Side-chain recognition in a minibinder against PhnG

A glutamine stood out on the exposed β-sheet of the target, its polar amide set among valines and leucines. The target was PhnG, a subunit of alpha-D-ribose 1-methylphosphonate 5-triphosphate synthase from Rhizobium meliloti, and its partner was a 71-residue minibinder. The structures, and whether each edit strengthened, weakened or preserved binding, were computed rather than measured.

Target sequence: MMDAAKTSDDAGVAQRREGMRLLARATLGELSLAWDAIDDKPEVAPVRGPETGLVMVRGKIGGGGDPFNLGEATVSRATVRLSTGEVGHGQLLGTDKARARLAAIFDALFQSAAHRASVEALHEQVAARLDAEDRRKAEETAATRVDFFTMVRGED

Starting binder: SNEQTLEIALEFNGRDILIEVVKDADGTSYAAFYLKIGDDEYLEVPLESLSEDDRIILEVLGEQVADEFLN

The predicted pose of the binder on its target:
């Protein structure tokens, strides 16, 4: 059986990674409202950015062969340090530097015992919205399939 | 095979690096990281040599780009 401390460290890293994925998909509104709601805000110092840059993307399908250019992706990134010592990173596709900065702040706050619960609540809010959007999209697809099935049957 | 591979070239911490993302037929993604040392010449960066922050940043970036470019 794994050591409880070792298991906790692995779970903490996995949770932080998932949190960064969710923060990258949070709206500016969700991030801004969550930040406004933080009690006793630490001071935030920029370490890097926020800035927007390009990454080059190449790919290949199947095994073998040389990669070929697929294009470029625009990435916005920020790194901040809180006055309490934590360093956070924000990274998302696109040009929204304000969201990248706020994402970095919440990654840093996640590492703070004082604010972790507030960040987890933001993670849950974003995940719930994304799940609701996915469910609505799936219902629209199912409704379209039912309409098609009804139309085919009616032509009988 | 149904394996899909992406290479993502970027500047990271003042270094030119390559993230190789491989998505297998089951949808499981793996990432490897390389330091560019010349034109078309790369050294693999061992995962244990990366800080936790750097590893997570690069892994999340690889996933974000793969989600955008792969189906």
């Amino acid at each position: 059986m794994m050591d409880a401390a070792k298991t906790s460290d692995d779970a903490g890293v996995a949770q932080r990674r998932e949190g960064m994925r969710l923060l990258a998909r949070a709206t500016l509104g969700e991030l801004s409202l969550a930040w406004d709601a933080i009690d006793d805000k630490p001071e935030v110092a920029p370490v890097r950015g926020p800035e927007t840059g390009l990454v080059m993307v190449r790919g290949k399908i199947g095994g073998g062969g040389d990669p070929f250019n697929l294009g470029e992706a625009t990435v916005s990134r920020a790194t901040v340090r809180l006055s309490t010592g934590e360093v956070g990173h924000g990274q998302l596709l696109g040009t929204d530097k304000a969201r990248a900065r706020l994402a970095a702040i919440f990654d840093a706050l996640f590492q703070s015992a004082a604010h972790r619960a507030s960040v987890e609540a933001l993670h849950e809010q974003v995940a719930a919205r994304l799940d609701a959007e996915d469910r609505r999209k799936a219902e629209e697809t199912a409704a379209t399939r039912v309409d098609f099935f009804t139309m085919v049957r009616g032509e009988d | 095979s149904n394996e899909q591979t992406l290479e993502i070239a970027l500047e990271f911490n003042g270094r030119d690096i390559l993230i190789e993302v491989v998505k297998d037929a089951d949808g499981t993604s793996y990432a490897a990281f390389y330091l560019k040392i010349g034109d078309d010449e790369y050294l693999e960066v061992p995962l244990e040599s990366l800080s936790e922050d750097d590893r997570i940043i690069l892994e999340v970036l690889g996933e974000q780009v793969a989600d955008e470019f792969l189906n």

The binder's first strand paired with the target's along M56, R58 and K60. Its helix lay across that glutamine, target Q91, and offered carboxylates to target R16, R17 and R21. Below, residues belong to the binder unless identified as the target's.

Variant 1. L10→F, I57→T and F69→Y altered a strand leucine touching target V55, a helix isoleucine against target H89, and a late helix ring on target V57, L70 and A73. Predicted affinity was lower than at the start. F10 kept its partner, T57 lost target H89, and Y69 exchanged target A73 for a hydrogen bond to the backbone of target E72. Lost nonpolar contact may have outweighed that bond.

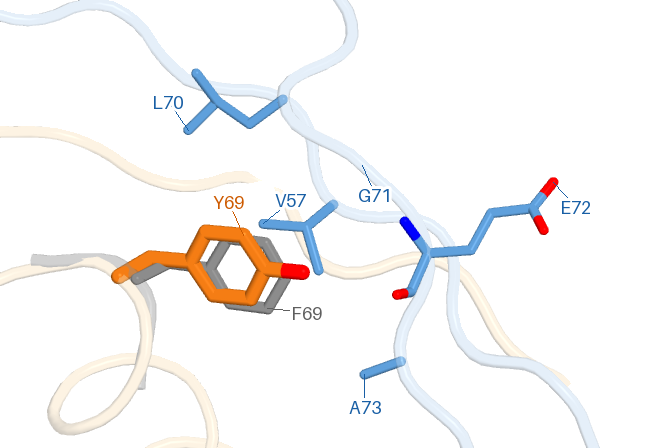
F69→Y beside target V57, L70, E72 and A73, with the old side chain gray, the new one orange and target residues blue. In every panel, a dashed line is a polar contact in that particular model; the text counts only contacts that most of the models share.

Variant 2. A9→L replaced a strand residue paired with the backbone of target M56, and F12→E a ring that grazed target R77. The result was a poorer predicted binder. L9 lay against target M56 and R58, and E12 formed salt bridges with target R48 and R77. These gains perhaps failed to offset the lost bond from E11's backbone to target R77.

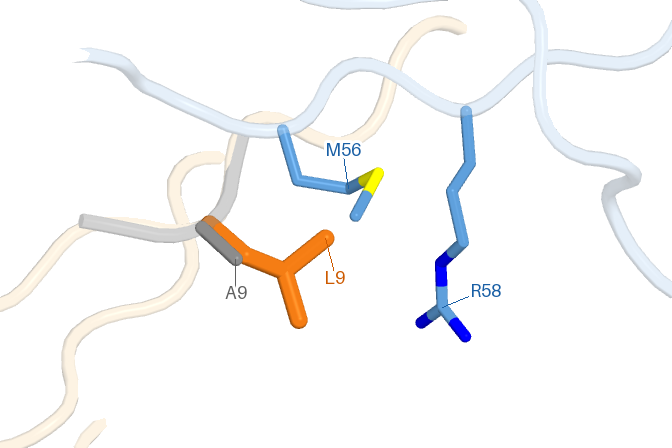
A9→L beside target M56 and R58.

Variant 3. A9→M alone lengthened the same alanine opposite target M56. Predicted affinity was essentially unchanged. Methionine preserved the backbone pairing and reached target M56 and R58, suggesting room for a longer side chain but little reward for it.

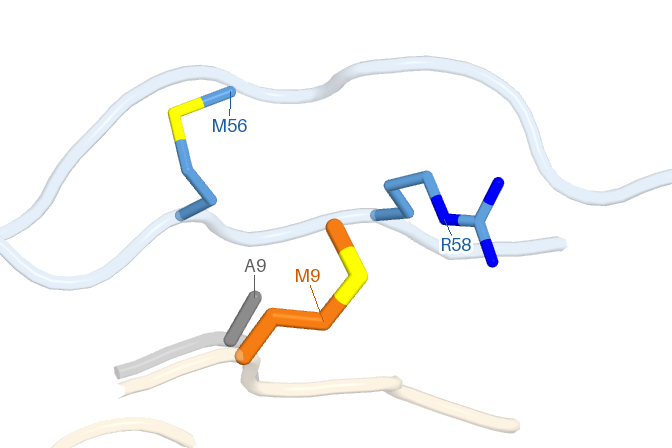
A9→M with target M56 and R58.

Variant 4. D53→Y replaced a helix aspartate that formed a salt bridge with target R16 and a hydrogen bond with target H89. Predicted affinity fell. Tyrosine hydrogen-bonded to both and to target D107, but a neutral ring was probably no substitute for a compact negative charge beside arginine.

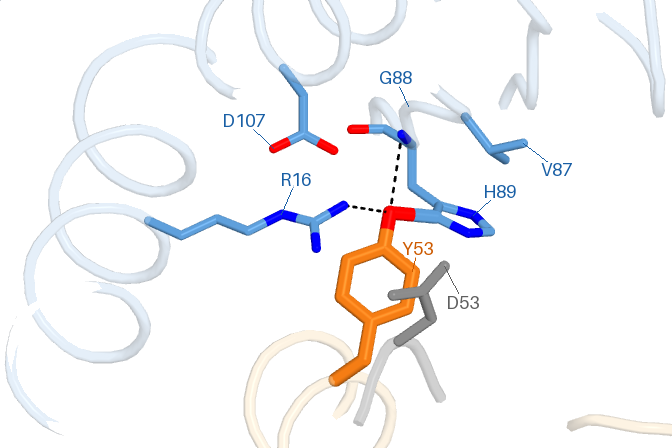
D53→Y among target R16, H89 and D107.

Variant 5. S1→L, T5→H and I57→Y changed the terminus near target G62, a strand residue paired with target K60, and the isoleucine on target H89. This was a poorer predicted binder than the start. L1 had no steady partner, H5 kept threonine's contacts, and Y57 left target H89 to hydrogen-bond with target R77 and Q91. The large polar ring may have fitted badly, though its effect was not isolated.

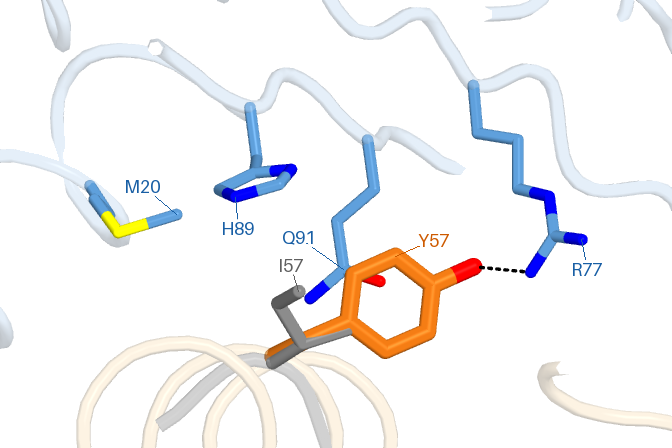
I57→Y near target R77, H89 and Q91.

Variant 6. L61→F changed a helix leucine resting on target V75 and Q91. Predicted affinity was higher, and this became the best design so far. Phenylalanine kept both contacts and extended to target V55 and L93. Its broad ring probably covered the nonpolar surface around the glutamine more completely than leucine could.

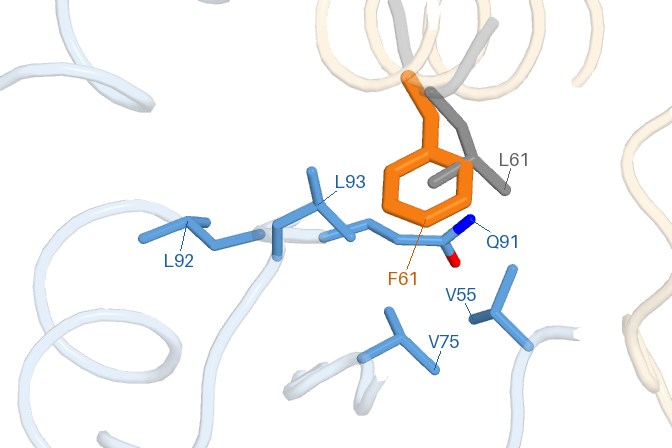
L61→F over target V55, V75, Q91 and L93.

Variant 7. With F61 carried forward, I57→A shortened a side chain now touching both target H89 and Q91. Predicted affinity was far lower. Alanine made no lasting contact with the target, implying that isoleucine's branched hydrocarbon filled an important space between helix and sheet.

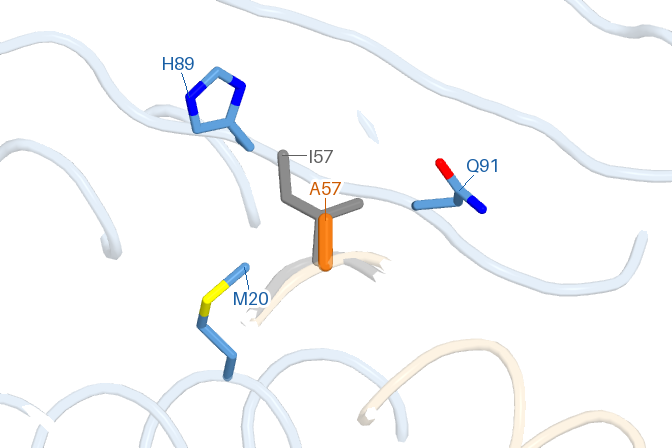
I57→A beside target M20, H89 and Q91.

Variant 8. F61→T removed the ring spanning target V55, V75, Q91 and L93, while E63→F removed a helix salt bridge to target R21. The pair gave a poorer predicted binder. T61 only hydrogen-bonded to target Q91, and F63 met target M2. The loss of nonpolar cover, of charge pairing, or of both could have been responsible.

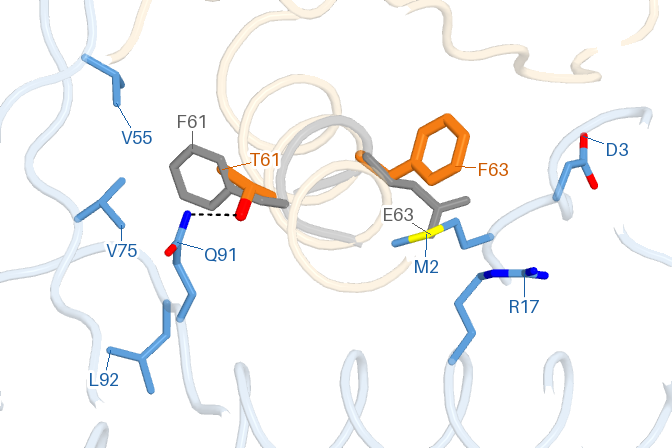
F61→T and E63→F with target M2, V55, V75 and Q91.

Variant 9. E7→A, D53→H and F61→V replaced the salt-bridge partners of target R58 and R16 and the ring over target V75. Predicted affinity dropped steeply. The binder could not be placed reliably, so no new contacts could be read; weakening several attachment points at once was a plausible cause.

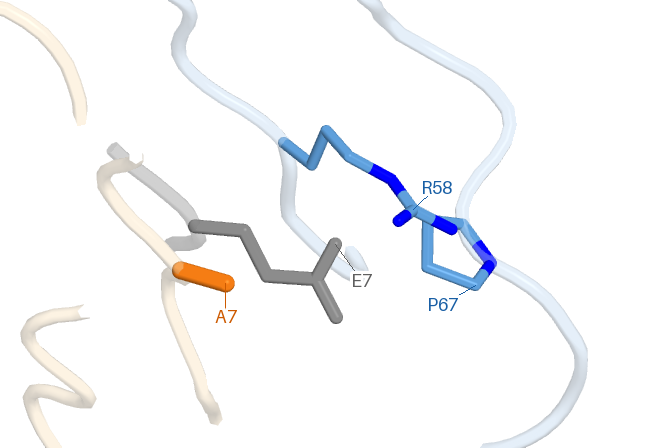
E7→A near target R58 and P67.

Variant 10. P46→S, in a loop without stable target contact, accompanied I57→A and F61→L at the helix positions flanking target Q91. This was a much poorer predicted binder. S46 remained unengaged, A57 offered only a backbone hydrogen bond to target Q91, and L61 lost target V55 and L93. The result agreed with the single-edit comparisons at both helix positions.

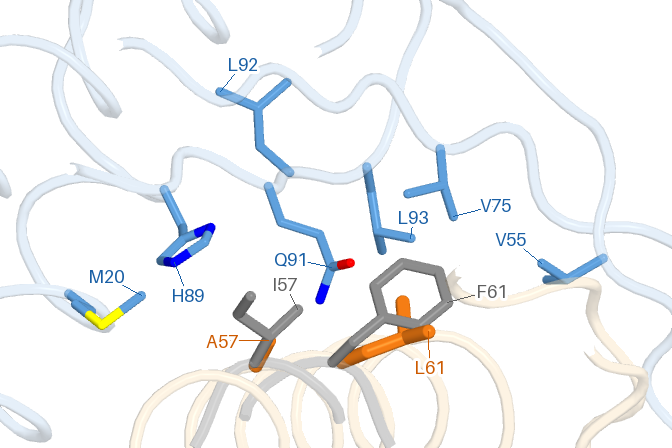
F61→L and I57→A with target V55, V75, H89, Q91 and L93.

Variant 11. A9→D and I57→H changed the alanine opposite target M56 and the isoleucine against target H89 and Q91. Predicted affinity was much lower. D9 gained a salt bridge to target R58, but H57 traded target H89 for target M20, and D53 lost its hydrogen bond to target H89. Disruption around that histidine seemed a likely contributor.

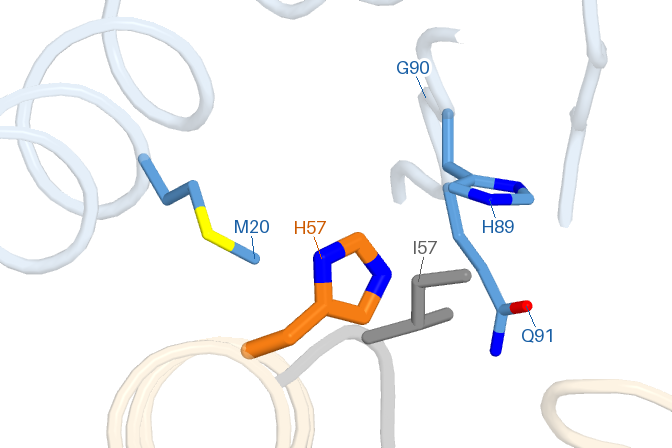
I57→H among target M20, H89 and Q91.

Variant 12. E3→D, T5→I and A9→P altered loop and strand residues bonded to the backbones of target G62, K60 and M56, respectively. A far poorer predicted binder resulted. D3 and I5 kept their bonds, whereas P9 lost its own, and the binder shifted. Proline has no amide hydrogen to donate and probably interrupted the strand pairing.

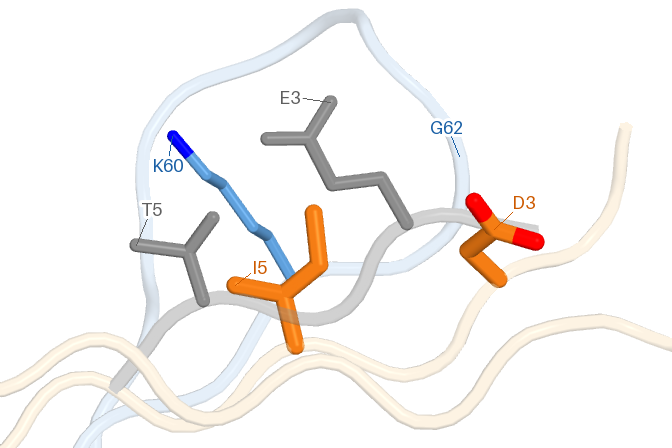
T5→I and E3→D beside target K60 and G62.

Variant 13. L10→M changed a strand residue now only brushing the sheet; I56→L, a helix residue against target R17 and M20; and E59→Y, the salt-bridge partner of target R17. Predicted affinity held steady. M10 remained loosely engaged, L56 added target R16, and Y59 leaned on target R17. Added packing may have balanced the lost charge pair.

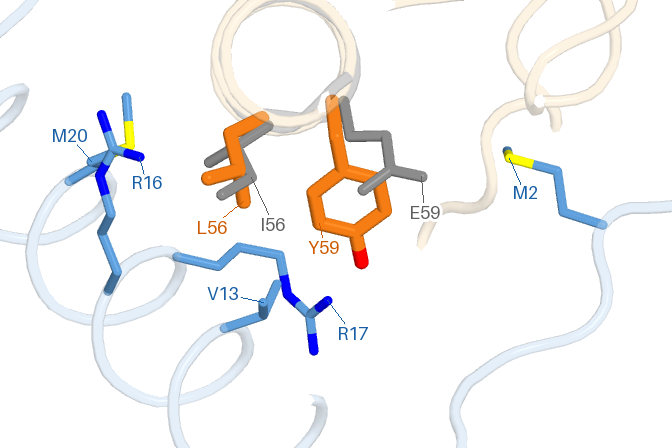
I56→L and E59→Y with target R16, R17 and M20.

Variant 14. T5→Y, E52→I and Q64→M replaced the strand partner of target K60, a helix glutamate paired with target R16, and a helix amide bonded to the backbone of target Q91 and L93. The variant was a comparable predicted binder. Y5 spread over target G59, K60 and P67, I52 retained contact with target V13, and M64 lay across target V75 and Q91 through L93. Nonpolar contact apparently compensated for the polar bonds surrendered.

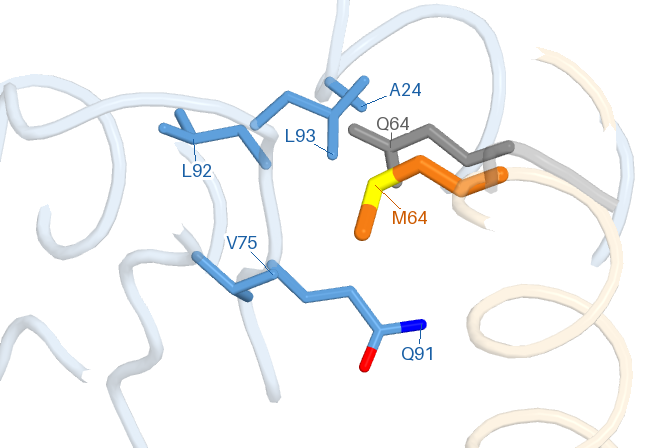
Q64→M near target V75, Q91, L92 and L93.

Variant 15. A9→L and I56→L revisited the alanine opposite target M56 and the isoleucine on target R17 and M20. Predicted affinity was slightly higher, and both edits joined F61 in the best design so far. L9 maintained the backbone bond, while L56 also reached target V13 and R16. Leucine's branching may have suited the target helix, although neither edit was tested alone.

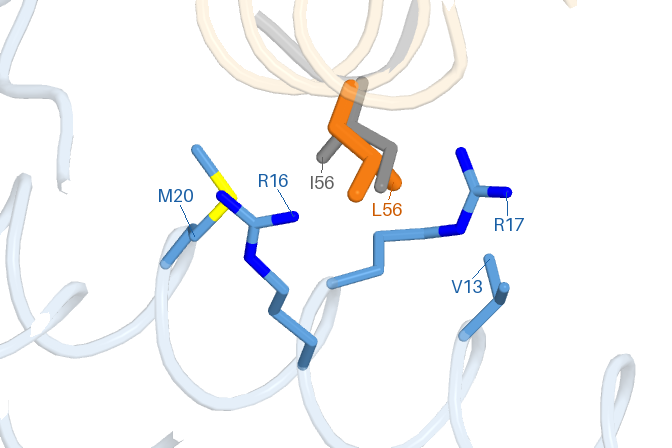
I56→L against target V13, R16, R17 and M20.

Variant 16. E68→R reversed the charge of a late helix residue touching target L93. Predicted affinity scarcely moved. Arginine touched the same leucine, suggesting that the contact depended on the hydrocarbon stem common to both side chains.

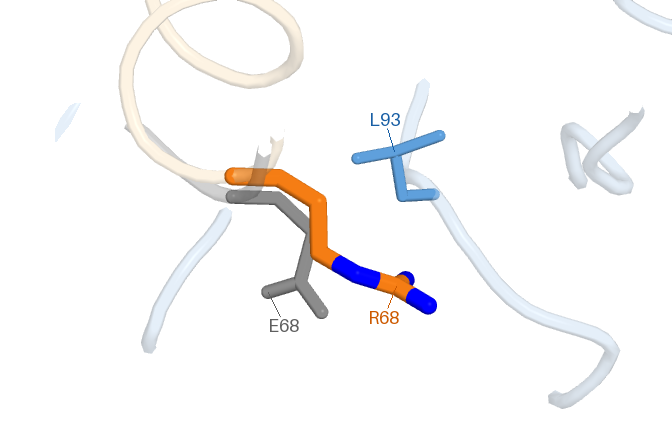
E68→R beside target L93.

Variant 17. L10→Q put an amide where leucine had skimmed target L54, V55, R77 and Q91. Predicted affinity stayed level, and the edit was not retained. Q10 touched target V55 and hydrogen-bonded to target Q91, perhaps just repaying the cost of taking an amide out of water.

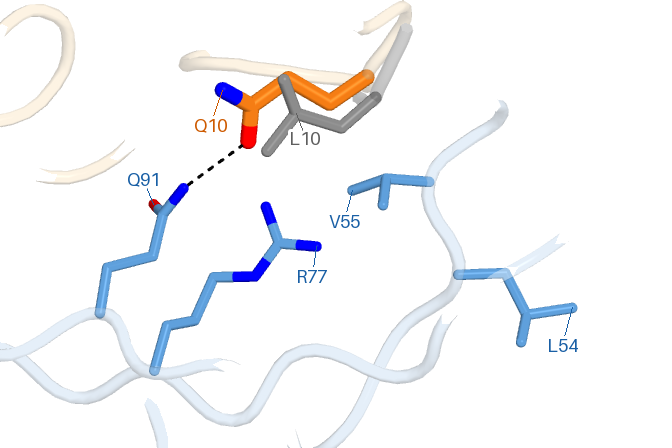
L10→Q with target L54, V55, R77 and Q91.

Variant 18. L10→Q, at the same lightly engaged position, was combined with L18→M and Y30→L, in second- and third-strand positions lacking steady target contact. This was a better predicted binder, and all three edits were carried forward. Q10 again bonded to target Q91, M18 grazed target R58, and L30 stayed unengaged; L9 also settled against target R58. Since Q10 alone had been neutral, the gain seemed to need at least one companion edit, but the contacts did not clearly explain it.

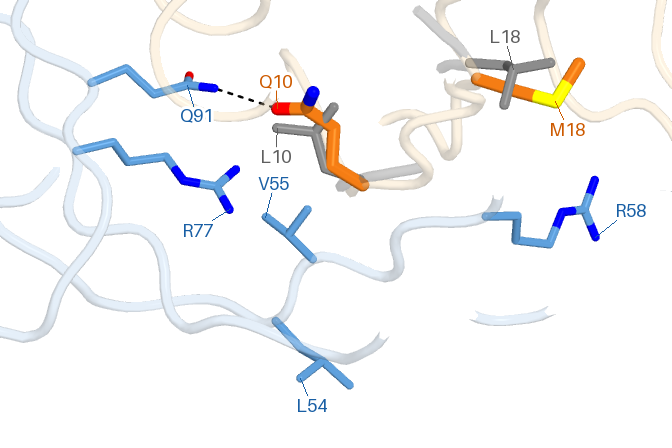
L10→Q and L18→M near target V55, R58, R77 and Q91.

Variant 19. L9→I changed the residue paired with target M56 and touching target R58, while A31→E and L35→P altered third-strand residues with no regular target partner. Predicted affinity was about the same, and none was adopted. I9 reproduced leucine's contacts and the others stayed off the target, which may explain the tolerance.

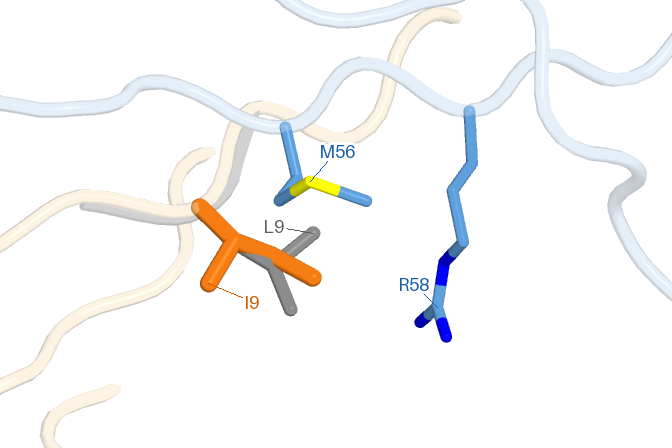
L9→I beside target M56 and R58.

The best design overall was variant 18, a far better predicted binder than the start, with a confidently modelled interface. It carried A9→L, L10→Q, L18→M, Y30→L, I56→L and L61→F.

Final binder: SNEQTLEILQEFNGRDIMIEVVKDADGTSLAAFYLKIGDDEYLEVPLESLSEDDRLILEVFGEQVADEFLN

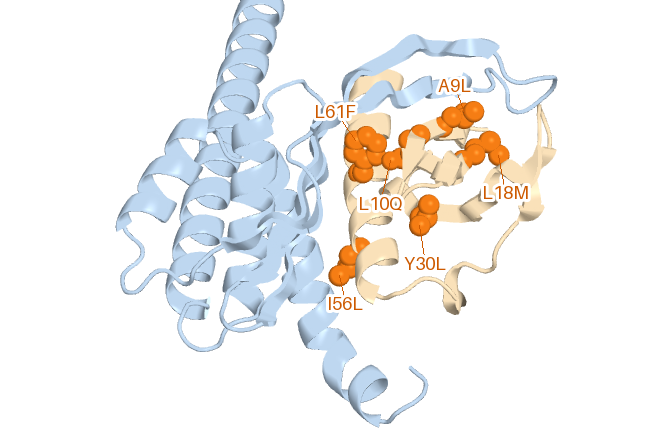
The final complex, with the target pale blue, the binder pale orange and side chains differing from the start as orange spheres.

The predictions favored a binder that paired one strand with target M56 through K60 and covered the surroundings of target Q91 with well-fitted nonpolar helix side chains. The clearest preferences were phenylalanine at binder position 61, isoleucine at 57, and aspartate at 53 beside target R16 and H89. Leucines at 9 and 56 helped slightly as a pair, and glutamine at 10 was favored only together with M18 and L30. Position 9 accepted several aliphatic side chains, and position 68 either charge. The predictions argued against shrinking 57 or 61 and against trading the charge at 53 for a ring; on the evidence of combined edits, they also disfavored polar or aromatic residues at 57 and proline in the pairing strand.